Engineer: The target is ribosome-binding factor A from Polyangiaceae, possibly just one domain: MGKDRSRSRAGARSGVDADSLFGGTAARKAQRKERQLCRQVQEAVSDALAALRDDVLQDVWVMDVEPAPDASRLAVIVRGGPSSPPDEVVARLERVAGYVRSEVAAAITRKRAPTLTFQVLPPEVAP

The starting design is an 88-residue minibinder: MEEFIRELERIIEKFPSENAREMVREIIEFIKKNGDISPAELFEFFHKELRKFEKKSEDDDEYVEFRKELKRVMPKLYKYLKKKEEEQ

Modelled complex:
Amino acid sequence: MGKDRSRSRAGARSGVDADSLFGGTAARKAQRKERQLCRQVQEAVSDALAALRDDVLQDVWVMDVEPAPDASRLAVIVRGGPSSPPDEVVARLERVAGYVRSEVAAAITRKRAPTLTFQVLPPEVAP
Amino acid sequence: MEEFIRELERIIEKFPSENAREMVREIIEFIKKNGDISPAELFEFFHKELRKFEKKSEDDDEYVEFRKELKRVMPKLYKYLKKKEEEQ
Repeated sequence: MGKDRSRSRAGARSGVDADSLFGGTAARKAQRKERQLCRQVQEAVSDALAALRDDVLQDVWVMDVEPAPDASRLAVIVRGGPSSPPDEVVARLERVAGYVRSEVAAAITRKRAPTLTFQVLPPEVAP
Repeated sequence: MEEFIRELERIIEKFPSENAREMVREIIEFIKKNGDISPAELFEFFHKELRKFEKKSEDDDEYVEFRKELKRVMPKLYKYLKKKEEEQ
């Protein structure tokens, strides 16, 4: 019985194929839902920062949102404007983190909003 | 690339401000005239144009909505260009 299967094992071997199919299908569905959440959060964070009267944060681009490591905790990956040192971007984001999380919670319909962490990319190096 | 130009053209349709529409047209023109733009060139061009726009803008609801739309589109284009650069 050790596996969650509905059929008998006529000719009994391994359930390897059934386990792979079940795990692969469930994993793919979970990944699609997680990507959808990440896209929704990305838009919500981008909109929230665009609405602020902070000139450093108005220049921030939200490049991606990724699970870190799952849907309960998301990494928000950002790039600051050309004149904005990364450490200043971090400081400004920290001051508004509560506001941003509230805007995300309002924008998504989940019972619990994910925890957000911010990762500020290094300046782009032109060739 | 044509998809991103269409998204930018939709932004022009949403906003009555001639300053906002002009900025978007400048971005579209830049993309069309510079066939193999790099992600860094796009990033610098955008922020240069944004600063011109901000000097003319007042903080009102239309300008906020305009910034939201641009900030949704431009990073996608940047990532598209970055991926193409890596495929070279």

How does it sit?

Analyst: Binder helices 3 and 4 form the interface. Their F43, F46, H47, M74, P75 and Y78 surround target W61, while binder R72, K79 and K82 form salt bridges with target D47, D64 and E124. All structures and binding outcomes here are computed, and none is measured.

Engineer: The first variant makes F43Y and Y78E. Both old rings touch target W61 and R79, and Y78 hydrogen-bonds to target E124. Does this help or hurt predicted binding?

Analyst: It hurts badly. Y43 gains backbone hydrogen bonds and E78 pairs with target R79, but E78 also sits near target E124. Repulsion and the lost ring may outweigh those gains, though neither edit is tested alone.

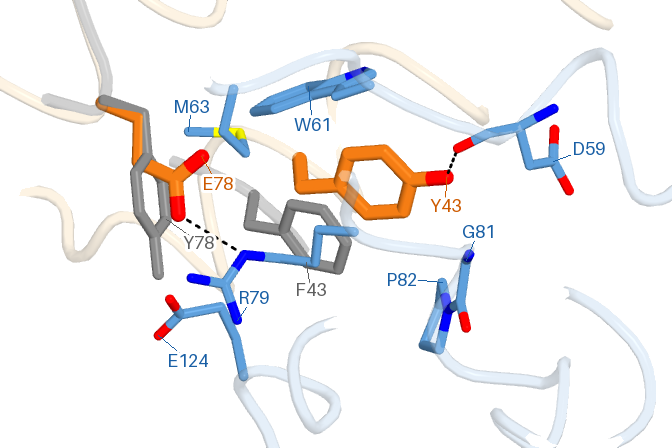
F43Y and Y78E near target W61, R79 and E124, with old side chains gray, new ones orange and target residues blue. Throughout, dashed lines are the polar contacts of just the one model drawn; the text counts only contacts that most of the models share.

Engineer: Next come H47S and Y78W. H47 touches target D59, W61 and P82; Y78 touches target W61, M63, R79 and E124. How is modelled binding affected?

Analyst: Negatively. S47 hydrogen-bonds to target W61, but W78 keeps only target M63. Thinner packing around that tryptophan probably costs the pair.

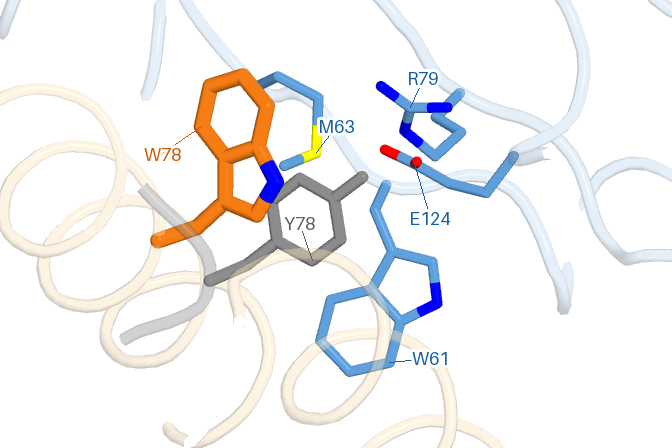
Y78W with target W61, M63, R79 and E124.

Engineer: K82 forms a salt bridge with target E124. Could K82N boost predicted affinity?

Analyst: No, it likely reduces it. The shorter, neutral asparagine makes no lasting contact, suggesting the charge pair is useful.

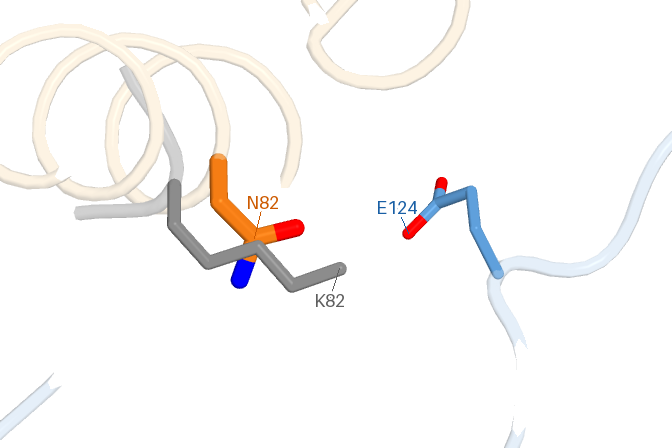
K82N with target E124.

Engineer: M74 rests against target W61. Up, down or flat: predicted binding after M74L?

Analyst: Down. Leucine touches the same ring, so the contacts don't explain it. Flexible methionine may simply fit better.

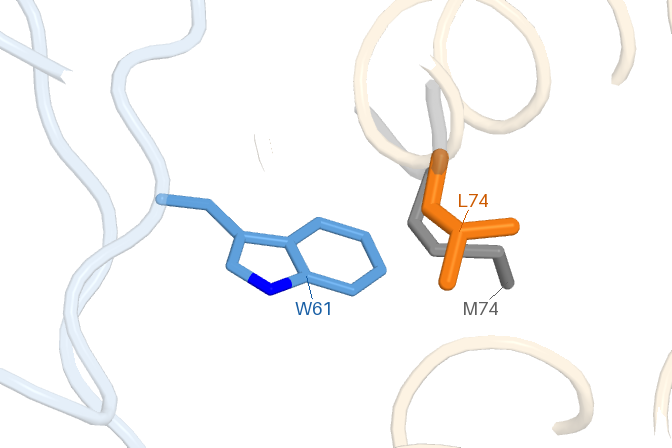
M74L with target W61.

Engineer: F46 and H47 both lie against target W61, and H47 hydrogen-bonds to the target's D59 backbone. Do F46L and H47I help or hurt in the model?

Analyst: They hurt. L46 still meets target W61, but I47 retains only packing against target D59. Flat rings may cover this surface better than branched side chains.

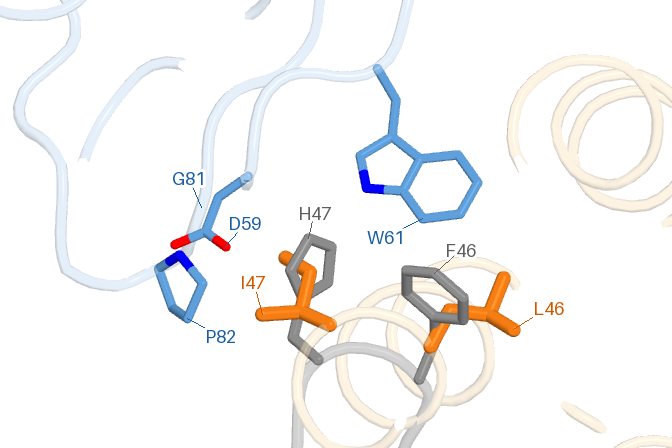
H47I and F46L with target D59, W61 and P82.

Engineer: Binder D59 has no steady contact, and V64 touches target A51. How do D59Q and V64R affect computed binding?

Analyst: Negatively. Neither new residue engages the target, and binder K79 loses its hydrogen bond to the target's M63 backbone. A small nonpolar contact may suit target A51 better.

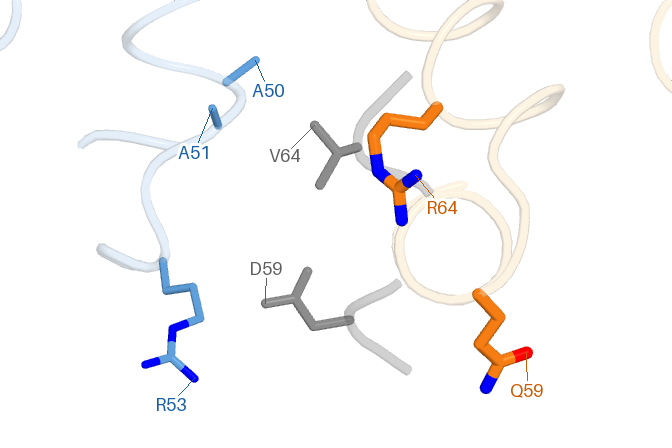
V64R and D59Q with target A50, A51 and R53.

Engineer: I12, in binder helix 1, makes no stable target contact. Could I12L strengthen predicted binding?

Analyst: No, it likely stays level. Leucine is similar and also stays off the interface, so the starting design remains the current lead.

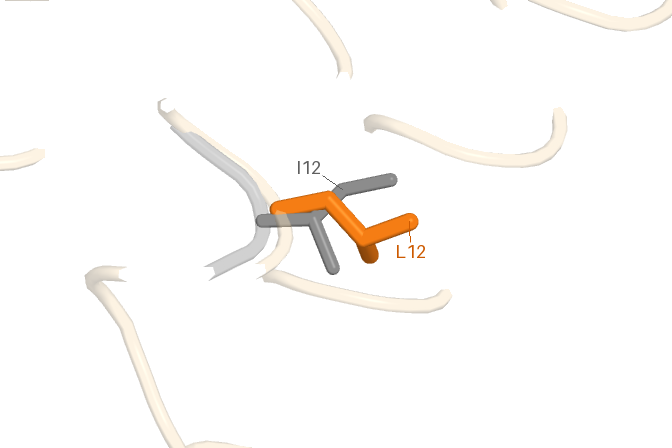
I12L, with no target residue near enough to draw.

Engineer: Now F46L with K82R, changing residues that meet target W61 and E124, respectively. Is predicted binding up, down or flat?

Analyst: Down. L46 keeps its contact, but R82 loses the salt bridge and approaches the positive target R79. Keeping a charge evidently needn't keep its partner, though F46L may share the blame.

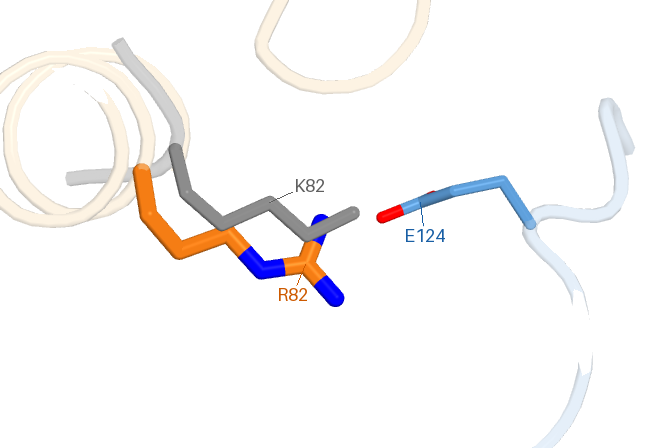
K82R with target E124.

Engineer: A40 touches target E124 and A126, while L50 only grazes target D59. Do A40S and L50F help or hurt predicted binding?

Analyst: They help, and this variant becomes the current lead. S40 hydrogen-bonds to target E124, and the larger F50 reaches target Q58. Either could offset the contacts binder K71 loses with target A50 and V60.

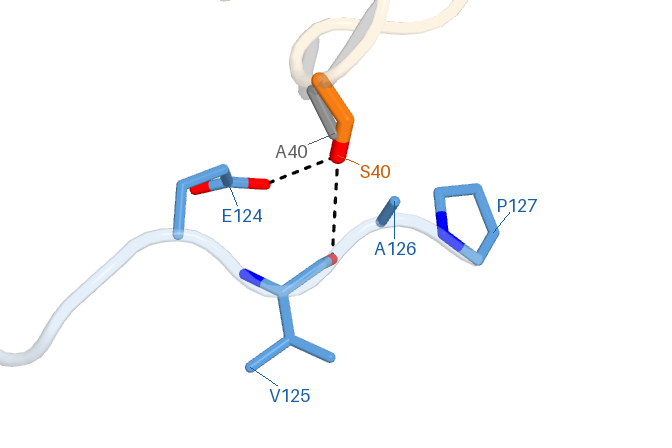
A40S with target E124, V125, A126 and P127.

Engineer: Binder R51 forms a salt bridge with target D59. What does R51Y do to modelled binding?

Analyst: It weakens it. Tyrosine finds no steady partner, and removing a positive charge beside that acid is the likely cost.

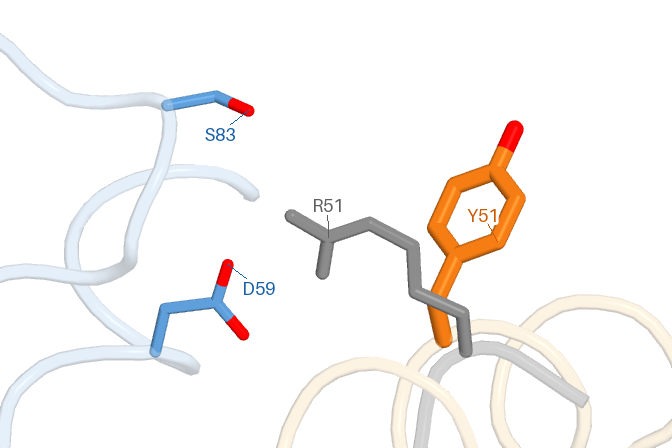
R51Y with target D59 and S83.

Engineer: S17 sits in a binder loop without steady target contact. Could S17D raise predicted affinity?

Analyst: No, it likely lowers it. D17 stays off the target too, yet binder F43 loses target G81 and P82. The effect seems indirect, and its cause is unclear.

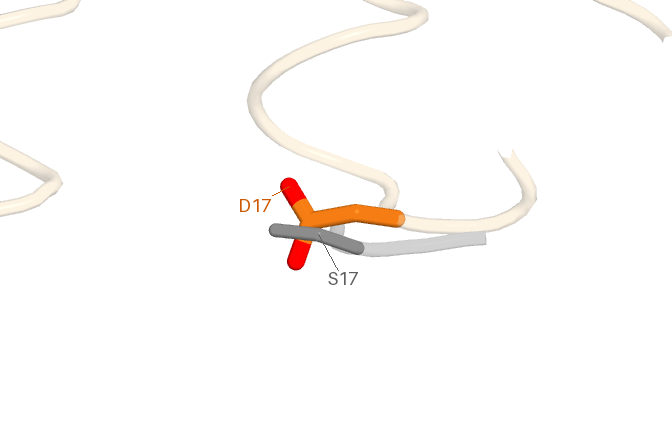
S17D, with no target residue close enough to show.

Engineer: F50 lies against target Q58. Which way does computed binding go after F50Y?

Analyst: Down. Y50 hydrogen-bonds to target Q58 and touches target W61, but binder F43 and H47 lose packing. The added hydroxyl may shift the fit at their expense.

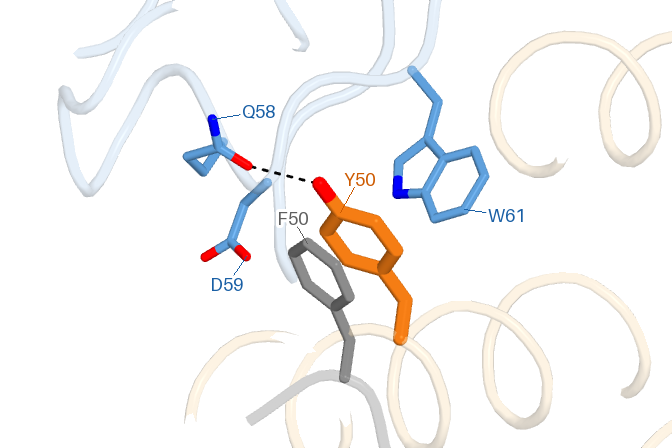
F50Y with target Q58, D59 and W61.

Engineer: R67 hydrogen-bonds to the target's A50 backbone and touches target Q58; K68 contacts target D47. Do R67N and K68L help or hurt in the model?

Analyst: They hurt severely. L68 still touches target D47, but N67 scarcely reaches its partners. Lost reach and lost positive charge near an acidic helix could both contribute.

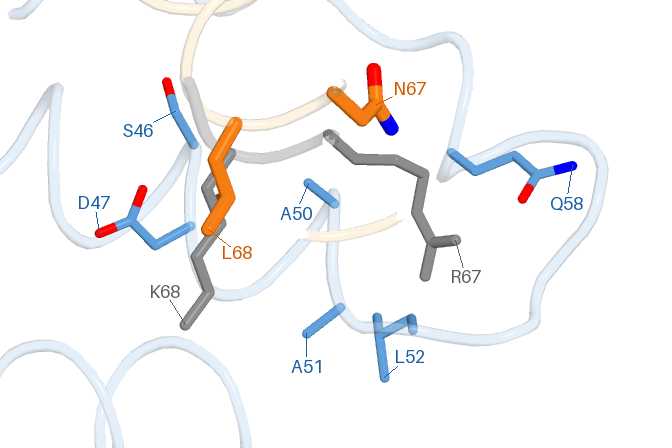
R67N and K68L with target D47, A50 and Q58.

Engineer: E54 sits near the like-charged target D59, and P75 contacts target W61 and M63. How do E54N and P75L affect predicted binding?

Analyst: Very negatively. N54 removes the repulsion, but L75 and binder K79 both lose packing against target M63. Compact proline may let helix 4 sit closer, although the edits aren't separated.

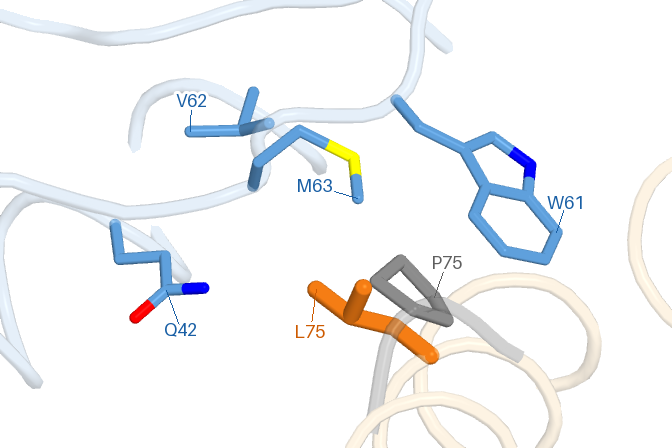
P75L with target W61, V62 and M63.

Engineer: S40 hydrogen-bonds to target E124. Could S40R boost predicted affinity?

Analyst: No, it likely stays level, and serine stays in the current lead. R40 touches target A126 instead, so that hydrogen bond looks replaceable.

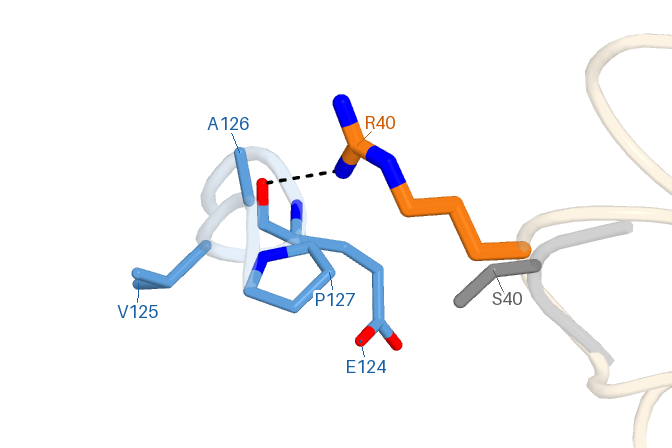
S40R with target E124 and A126.

Engineer: Take R67Q and K68V, where the old residues meet target A50, Q58 and D47. Is modelled binding up, down or flat?

Analyst: Down. V68 retains target D47, but Q67 loses the backbone hydrogen bond. Again, this helix seems to prefer long, positive side chains in at least one position.

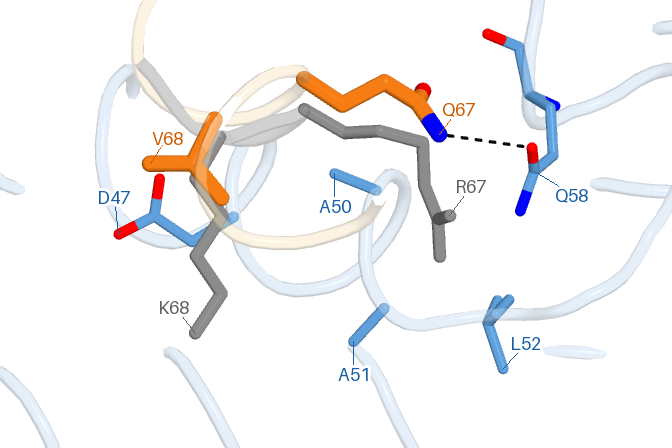
R67Q and K68V with target D47, A50 and Q58.

Engineer: E44 only brushes target P82. Does E44W help or hurt predicted binding?

Analyst: It helps, and joins the current lead. W44 lies against target P82, A126 and P127 and hydrogen-bonds to the target backbone at E124 and V125. Binder S40 and E41 also reach target P127. The broad ring plausibly gives the target's tail a surface to settle on.

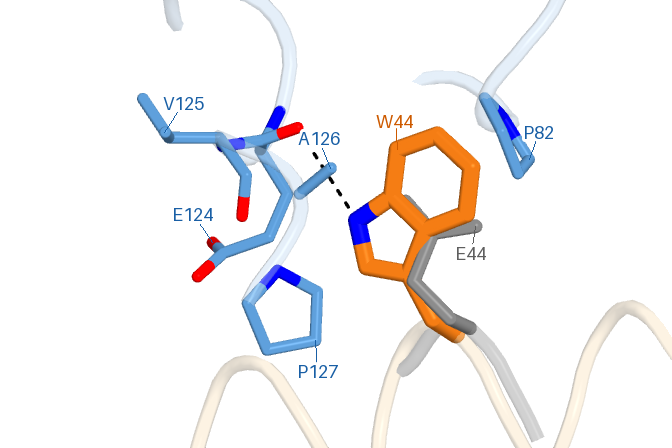
E44W with target P82, E124, V125, A126 and P127.

Engineer: H47 contacts target D59, W61 and P82, and E54 remains near the negative target D59. How do H47F and E54K affect computed binding?

Analyst: Positively, so both enter the current lead. F47 gives up a backbone hydrogen bond but keeps the packing and adds target G81. K54 forms a salt bridge with target D55 and a hydrogen bond with target Q58. Fuller packing and complementary charge could each contribute.

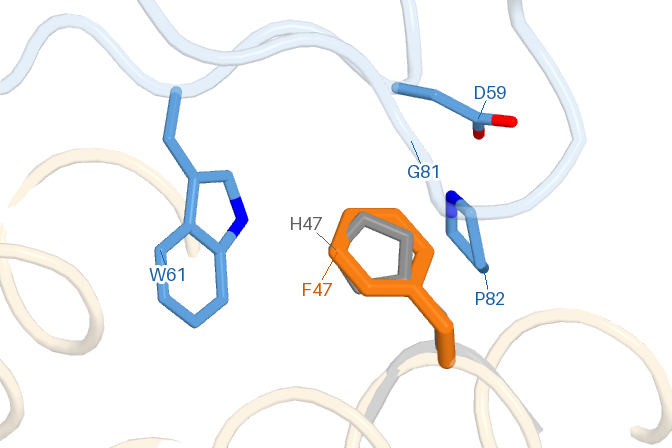
H47F with target D59, W61, G81 and P82.

Engineer: Which design comes out best overall?

Analyst: That one, carrying A40S, E44W, H47F, L50F and E54K. It has a confidently modelled interface and is predicted to bind far better than the start: MEEFIRELERIIEKFPSENAREMVREIIEFIKKNGDISPSELFWFFFKEFRKFKKKSEDDDEYVEFRKELKRVMPKLYKYLKKKEEEQ

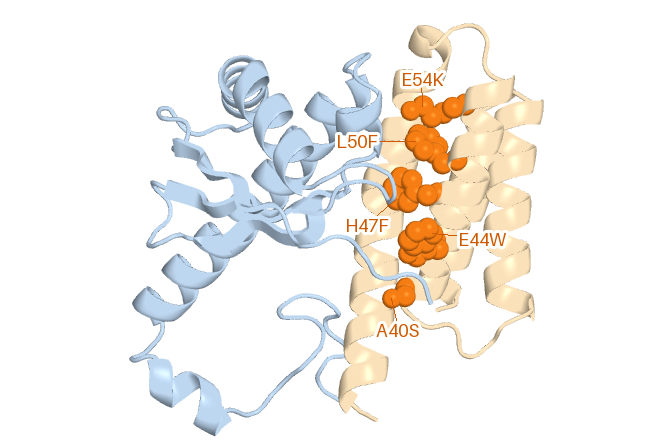
The final complex, with target pale blue, binder pale orange and side chains differing from the start as orange spheres.

Engineer: So what does this target want from a binder?

Analyst: The predictions favor enclosing target W61 and its neighbors with aromatic binder residues F43, F46, F47 and Y78, alongside flexible M74 and compact P75. They favor tryptophan at binder 44 against target P82 and the tail, while binder 40 accepts serine or arginine.

Around that core, they favor long, positive side chains: binder R51 and K54 toward target D59 and D55, and binder R67, K68, K71, R72 and K79 along the target's helix and strand. Lysine is preferred at binder 82, although its salt bridge is absent from the final model. Several of these preferences rest on paired edits or unchanged contacts, so they are tentative.

The predictions argue against placing like charges together, shortening side chains that reach the target backbone, and gaining hydrogen bonds at the expense of packing around target W61 and P82.